# Fitting a nanobody to a helical face of a BON domain

A protein surface that mixes hydrocarbon with charge poses a chemical problem. Covering its nonpolar side chains releases water, but burying a charged group is costly unless a polar partner replaces that water. The target here, a BON domain-containing protein from Planctomycetota, presented such a surface along a helix, and the binder was a nanobody.

Target sequence: MHTTDIDIELQLRAMFLVMRLPSLEKITVKVEDSLVELGGSVLTYFEKNVCEDCCRRIEGVLSIHNNIHIEKVHGPQ

Starting nanobody: EVQLVESGGGLVQAGGSLRLFCAASGFTLGNSNAAWLRQAPGKRREWVALILPSGDTAYADSVKDRFTISRDNAKNTVSLQMNSLKPEDTAIYFCARWNKPRIDLWGQGTQVTVSS

Predicted starting complex, target first:
């Protein structure tokens, strides 16, 4: 059994969907030769770490580049 | 036997709409994760939309708000409504089932061609 780049992306998108964290819907995912590159913005380090943890649970991922940025909060209080 | 068969592809002018269908036989599609993918000439196959057994759906950014994936459990089908079609949507569209960790069933694909 082998896992393709498409398999990795689909599984990751499904994991993000079931987490029910709205920020994860906007995360960009690029998978090439079993290397996962994450991009976009989230609100917390917890959310950034969750995305990376999801990648580590997927069979066939060889490396992870987590380029997700944490948004600076400028809200009213 | 277990198979997926796509239909509904064709030639359409930009701005038009098409509805693709994916019929499953030999298994109950509503118990599986299902997806639509596409492959344009000279490009890698890419994810377009997914639907989970729960009914939760997600879409690639390039088709969000224009495409809708849905499932008809009574007919054992998944469909893709494609609105506001653009020439860059031209591709062979594939229906797929996956059970972690991988896609384990593909259809043969249906061609969608969007002319300007």
């Amino acid at each position: 059994m082998h896992t393709t780049d498409i398999d990795i992306e689909l599984q990751l998108r499904a994991m993000f969907l079931v987490m029910r964290l709205p920020s994860l819907e906007k995360i960009t995912v690029k998978v090439e030769d079993s290397l996962v590159e994450l991009g976009g913005s989230v609100l917390t380090y917890f959310e950034k770490n969750v995305c990376e943890d999801c990648c580590r649970r997927i069979e066939g991922v060889l490396s992870i580049h987590n380029n997700i940025h944490i948004e600076k909060v400028h809200g009213p209080q | 036997e277990v198979q997926l068969v796509e239909s509904g592809g064709g030639l359409v002018q930009a701005g038009g709409s098409l509805r693709l269908f994916c019929a499953a036989s030999g298994f109950t599609l509503g118990n599986s994760n299902a997806a639509w993918l596409r492959q344009a000439p000279g490009k890698r196959r890419e994810w377009v939309a997914l639907i989970l057994p729960s009914g939760d759906t997600a879409y690639a950014d390039s088709v969000k708000d224009r495409f809708t994936i849905s499932r008809d459990n009574a007919k054992n089908t998944v469909s893709l409504q494609m609105n506001s079609l653009k020439p860059e949507d031209t591709a062979i569209y594939f229906c797929a089932r996956w059970n972690k960790p991988r896609i384990d069933l593909w259809g043969q694909g249906t061609q969608v061609t969007v002319s300007s």

All structures and binding outcomes below were computed, and none was measured in an experiment. Residues are numbered sequentially along each chain, without an antibody numbering scheme, and every swap was made in the nanobody.

At the start, the nanobody's CDR3 loop lay against target Met1, Asp7, Leu10, Gln11 and Ala14, while CDR2 reached Arg13, Leu17 and Arg20. The framework also took part, with Leu37 against target Ile6 and Trp47 against target Leu10 and Arg13.

## Variant 1

With L50F, D56L and T57I in CDR2 and P101G in CDR3, predicted binding was stronger than for the starting design. Leu50 had rested only on target Arg13, whereas the broader Phe50 also covered Leu10, Ala14 and Leu17. Position 56 gave up a salt bridge to target Arg20 and, as leucine, added Val18 to its Leu17 contact.

Position 57 still only grazed the target, position 101 lost its contact with target Glu59, and the nanobody's Ala35 came off target Leu10. Wider nonpolar coverage plausibly outweighed these losses. All four swaps were carried forward.

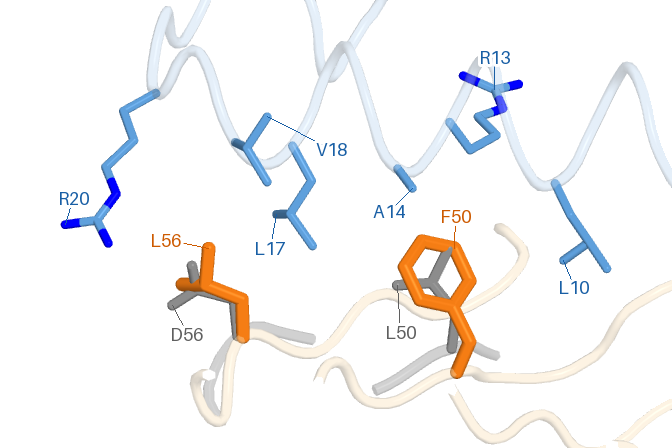
L50F and D56L beside target Leu10, Arg13, Ala14, Leu17, Val18 and Arg20, with old side chains gray, new ones orange and target residues blue. Only one of the repeated predictions is pictured each time, with dashes for its possible hydrogen bonds; a bond that most other predictions lack is treated as absent in the text.

## Variant 2

F50L, L56V, K100E and I103V made the modelled interaction much weaker than in the best design so far. No reliable placement emerged, so the new contacts were unknown. Three swaps shrank nonpolar side chains at the interface, including CDR3's Ile103, which had leaned on target Leu10 while its backbone hydrogen-bonded to Asp7. Variant 1 was kept.

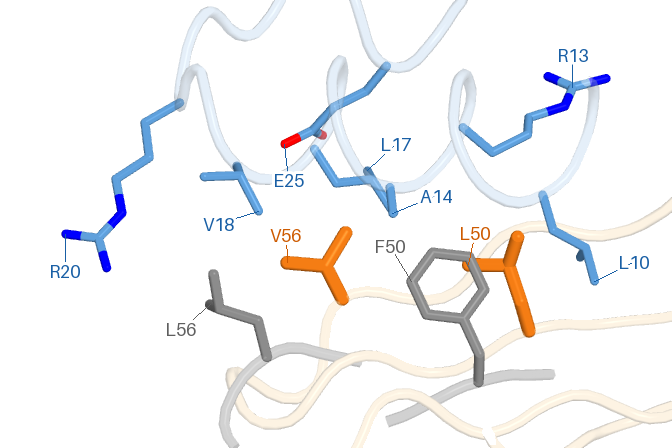
F50L and L56V near target Leu10, Arg13, Leu17 and Val18.

## Variant 3

Combining F50Y, L56M, W98T and I103L gave far weaker predicted binding, with no dependable pose. Tyrosine added a hydroxyl to the ring that had covered the target helix, and threonine removed most of a CDR3 side chain that had touched target Leu10. Either might have disturbed the fit, as might the reshaping at 56 and 103.

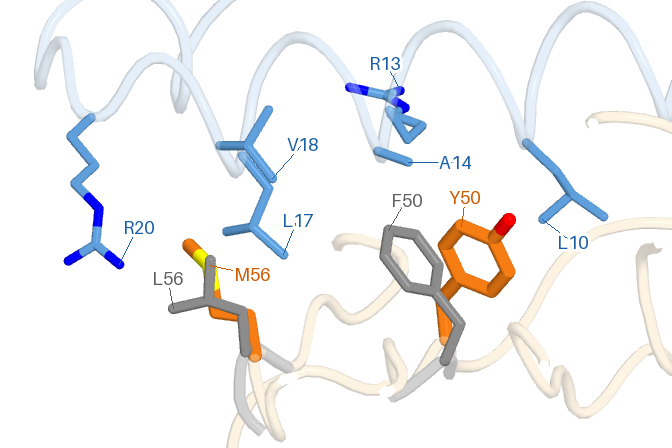
F50Y and L56M near target Leu10, Arg13, Leu17 and Val18.

## Variant 4

After F50S, L56F, A58I and I103R, the modelled interaction became far weaker, and the nanobody could not be positioned with confidence. Serine removed the ring at 50, and arginine put a charge where Ile103 had met target Leu10. Both probably suited this oily patch poorly, although the added bulk at 56 and 58 may also have mattered.

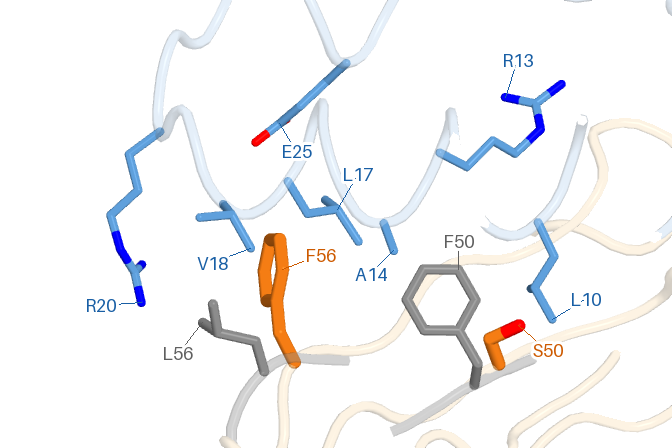
L56F and F50S with target Leu10, Arg13, Leu17 and Val18.

## Variant 5

L52Q, W98M, R102D and I103F weakened predicted binding greatly and left the arrangement of the complex uncertain. In CDR3, Arg102 had lain against target Met1 and Asp7 and hydrogen-bonded to the Met1 backbone. An aspartate there could have repelled target Asp7, though the two neighbors of target Leu10, at 98 and 103, changed shape too.

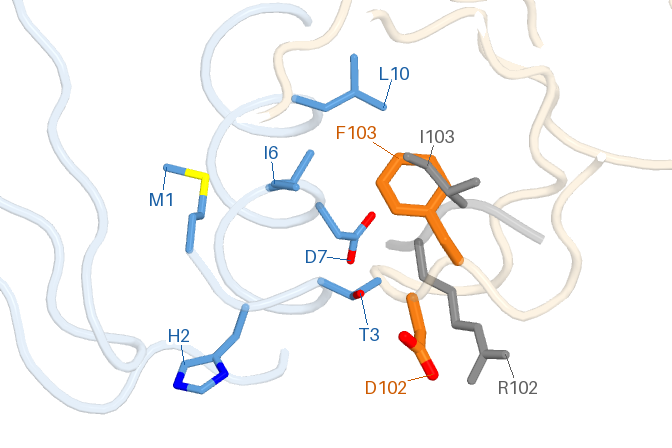
I103F and R102D near target Met1, Ile6, Asp7 and Leu10.

## Variant 6

For L56V, G101F, R102M and I103P, the modelled interaction was much weaker, without a trustworthy pose. Three consecutive CDR3 positions lost flexibility or charge. Proline also lacks a backbone NH, so it could not donate a hydrogen bond from 103 to target Asp7. Variant 1 remained the best design so far.

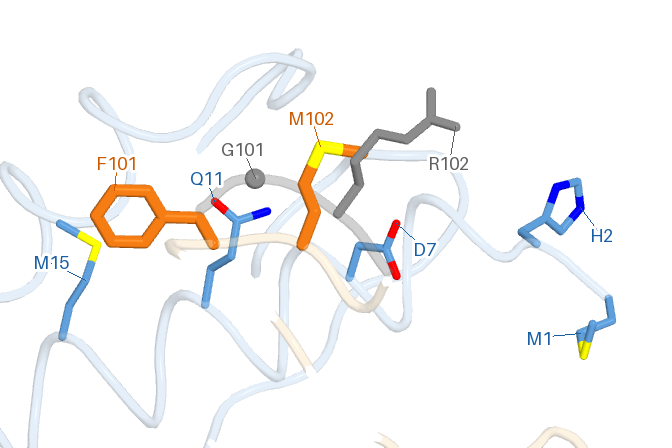
R102M and G101F near target Met1, Asp7 and Gln11.

## Variant 7

The swaps F50G, L56M, G101R and I103L led to far weaker predicted binding. With no credible complex to inspect, the cause could only be inferred. Glycine erased a side chain that had spanned the target helix from Leu10 to Leu17, while arginine brought bulk and charge close to target Asp7 and Gln11.

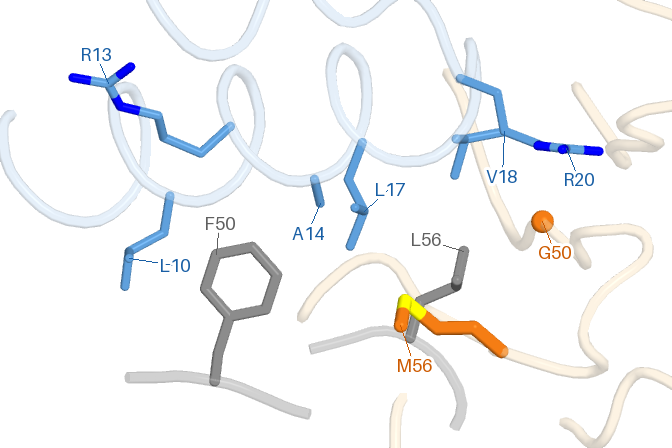
L56M and F50G beside target Leu10, Ala14, Leu17 and Val18.

## Variant 8

L29V, N33M and A35I in CDR1, together with G101A, made the modelled interaction stronger. Neither Asn33 nor Ala35 had held a steady contact in variant 1, but Met33 reached target Leu10 and Ala14, and Ile35 settled against Leu10. The nanobody's Trp98 also gained contacts with target Asp7 and Gln11.

Position 29 stayed out of contact and Ala101 only brushed the target, so better enclosure of target Leu10 was a likely explanation. This variant became the best design so far.

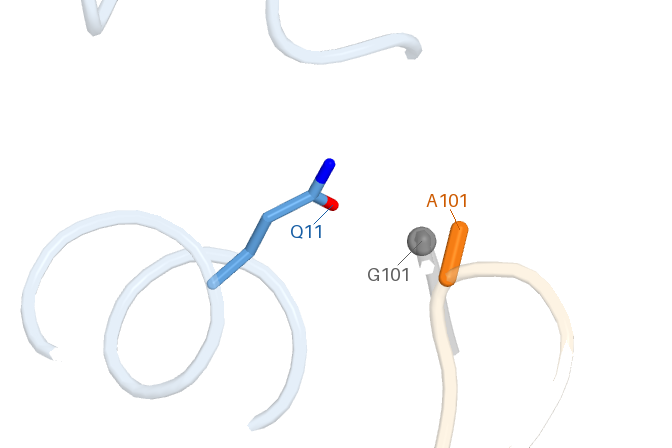
G101A next to target Gln11.

## Variant 9

Predicted binding was weaker with M33N, F50L, W98H and K100N. Asn33 lost target Leu10 and only skimmed Ala14, Leu50 let go of target Leu10 and Leu17, and His98 no longer reached target Asp7. Position 100 had no steady contact either way. New contacts from the nanobody's Leu52 and Ala58 apparently did not make up for the thinner cover, and variant 8 was kept.

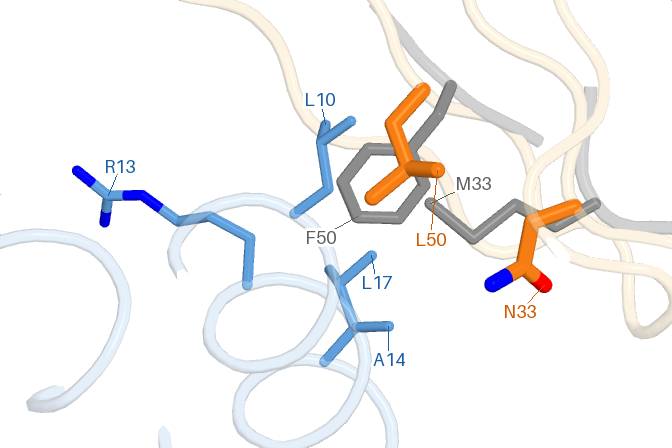
F50L and M33N with target Leu10, Arg13, Ala14 and Leu17.

## Variant 10

F50R, A58G, R102N and I103P left the modelled interaction far weaker, and no convincing pose was found. Arginine at 50 would have brought a positive charge toward target Arg13 and its nonpolar neighbors. At the same time, both CDR3 residues that had lain against target Asp7 at 102 and 103 were replaced.

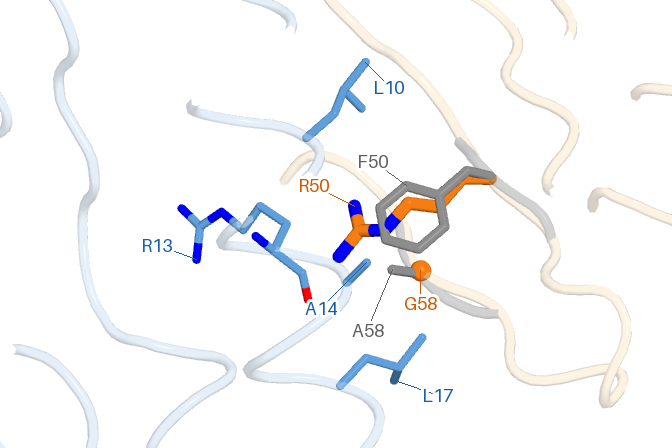
F50R and A58G, overlaid on the earlier design's pose, near target Leu10, Arg13, Ala14 and Leu17.

## Variant 11

With I35N, W98Q, A101L and I103V, predicted binding became much weaker. Gln98 still touched target Leu10, but Asn35 hardly did, and Val103 and Phe50 both lost it. The nanobody's Trp47 also lost a hydrogen bond to target Glu9.

Val103 kept the backbone hydrogen bond to target Asp7, and Leu101 formed one to target Gln11. These bonds seemingly could not compensate for loosening the packing around target Leu10.

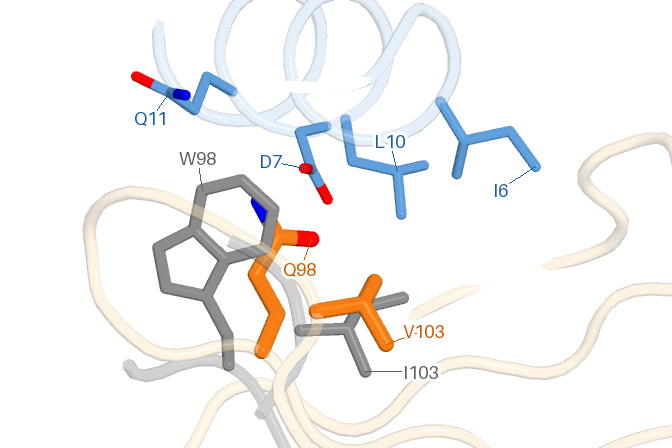
W98Q and I103V beside target Ile6, Asp7, Leu10 and Gln11.

## Variant 12

I57A, W98L, N99L and A101G strengthened the modelled interaction relative to variant 8. Leu98 retained tryptophan's contact with target Leu10 while giving up Asp7 and Gln11, and the Gly101 backbone hydrogen-bonded to target Gln11. Position 57 remained marginal, and 99 had no steady contact.

The smaller Leu98 may have let the loop settle differently, since glycine at 101 had not made this bond alongside Trp98. The contacts did not fully explain the gain, but all four swaps were carried forward.

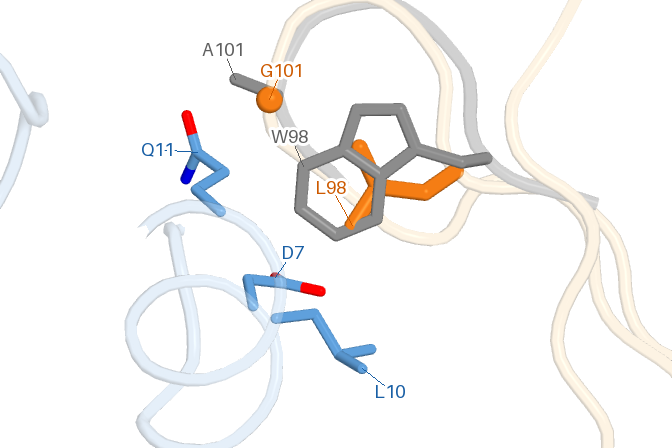
W98L and A101G with target Asp7, Leu10 and Gln11.

## Variant 13

I35T, A58F, L98Y and R102T produced far weaker predicted binding. Several contacts were new: Phe58 lay against target Arg13, Leu17 and Glu25, while Tyr98 and Thr102 each hydrogen-bonded to target Asp7. Thr35 still touched target Leu10.

However, position 102 lost target Met1, and the nanobody's Met33, Leu52 and Leu56 came off target Ala14, Leu17 and Val18, respectively. The larger rings may have shifted the nanobody out of its close fit.

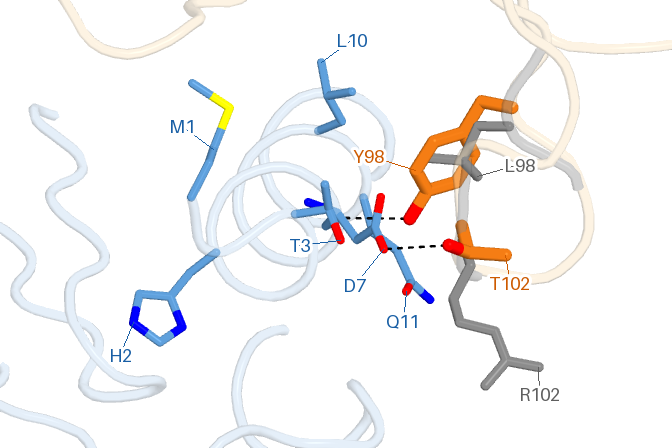
L98Y and R102T near target Met1, Asp7, Leu10 and Gln11.

## Variant 14

Under I35W, L52R, A57V and I103V, the modelled interaction grew much weaker and the binding orientation was unresolved. Tryptophan may have been too large for the space Ile35 filled beside target Leu10, and arginine put a charge where Leu52 had met target Leu17. Variant 12 stayed the best design so far.

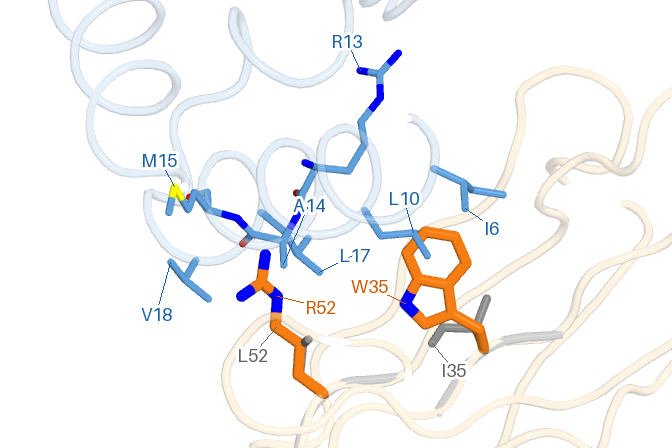
L52R and I35W, overlaid on the earlier design's pose, near target Leu10, Ala14, Leu17 and Val18.

## Variant 15

Predicted binding was far weaker after F50L, L56R, A57V and R102K. Leu50 only grazed the helix that phenylalanine had covered, and Lys102 kept target Asp7 but lost Met1. Arg56 traded its packing on target Leu17 and Val18 for a hydrogen bond to the Leu17 backbone and a salt bridge to Glu25. It also sat near the like charge of target Arg20, which probably offset those gains.

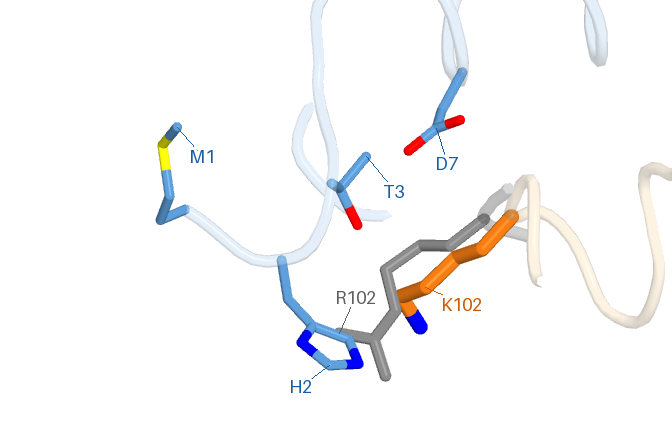
R102K beside target Met1, His2, Thr3 and Asp7.

## Variant 16

S32Y, I35A, F50L and A57T made the modelled interaction weaker. Position 32 had no steady contact, 57 stayed peripheral, and Ala35 still touched target Leu10. The clearest loss was at 50, where leucine kept target Arg13 but released Ala14 and Leu17. A new contact from framework Arg45 to target Ile6 evidently did not compensate.

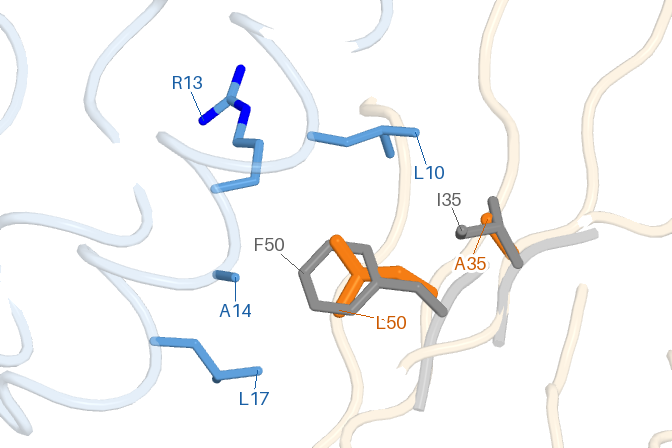
F50L and I35A with target Leu10, Arg13, Ala14 and Leu17.

## Variant 17

M33F, F50P, A58V and R102N resulted in much weaker predicted binding, with no well-defined complex. Proline removed the ring at 50 and could have distorted the backbone there. A rigid phenylalanine replaced the adaptable Met33 beside target Leu10 and Ala14, and the short Asn102 may have been unable to reach target Met1.

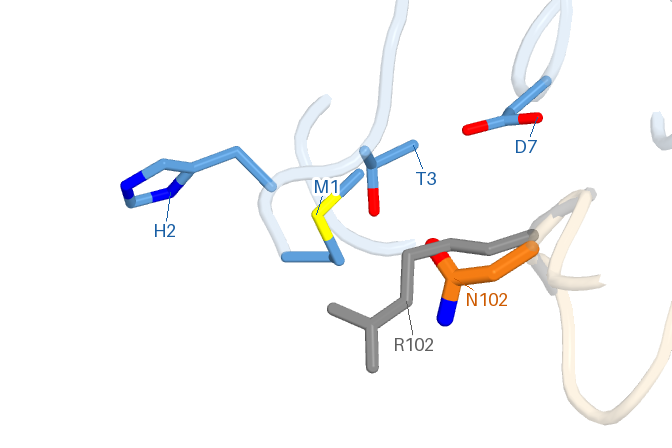
R102N, overlaid on the earlier design's pose, near target Met1, His2, Thr3 and Asp7.

## The resulting design

Variant 12 was the best overall, with a confidently modelled interface and far stronger predicted binding than the start. It carried L29V, N33M, A35I, L50F, D56L, T57A, W98L, N99L and P101G.

Final nanobody: EVQLVESGGGLVQAGGSLRLFCAASGFTVGNSMAIWLRQAPGKRREWVAFILPSGLAAYADSVKDRFTISRDNAKNTVSLQMNSLKPEDTAIYFCARLLKGRIDLWGQGTQVTVSS

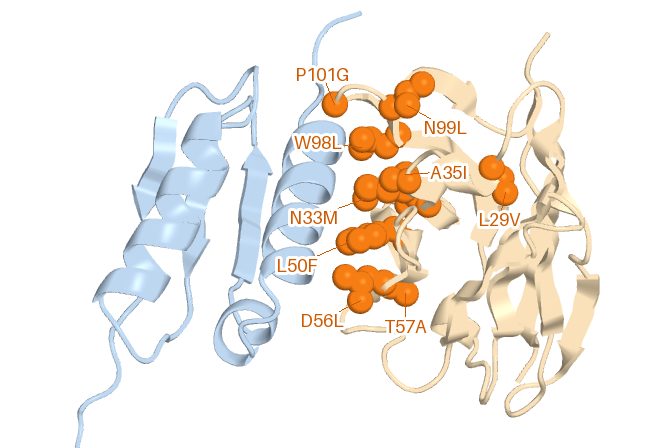
The final complex, with the target pale blue, the nanobody pale orange and side chains that differ from the start as orange spheres.

## What this target wants from a binder

The predictions favored close nonpolar packing along the helix. Target Leu10 was the hub, surrounded by the nanobody's Met33, Ile35, Trp47, Leu98 and Ile103, with Leu37 on nearby target Ile6. Further along, they favored phenylalanine at 50, across target Arg13, Ala14 and Leu17, and leucines at 52 and 56 to cover target Leu17 and Val18.

Polar contacts framed this core. Trp47 hydrogen-bonded to target Glu9, the backbones of Gly101 and Ile103 bonded to target Gln11 and Asp7, and the long Arg102 lay along target Met1 and Asp7.

Every variant that replaced Phe50, Leu56, Arg102 or Ile103 had weaker predicted binding, although no swap was tested alone. The predictions argued against putting charged or small polar side chains on the nonpolar patch, crowding positions 35 and 58, or giving up packing to gain a hydrogen bond or salt bridge.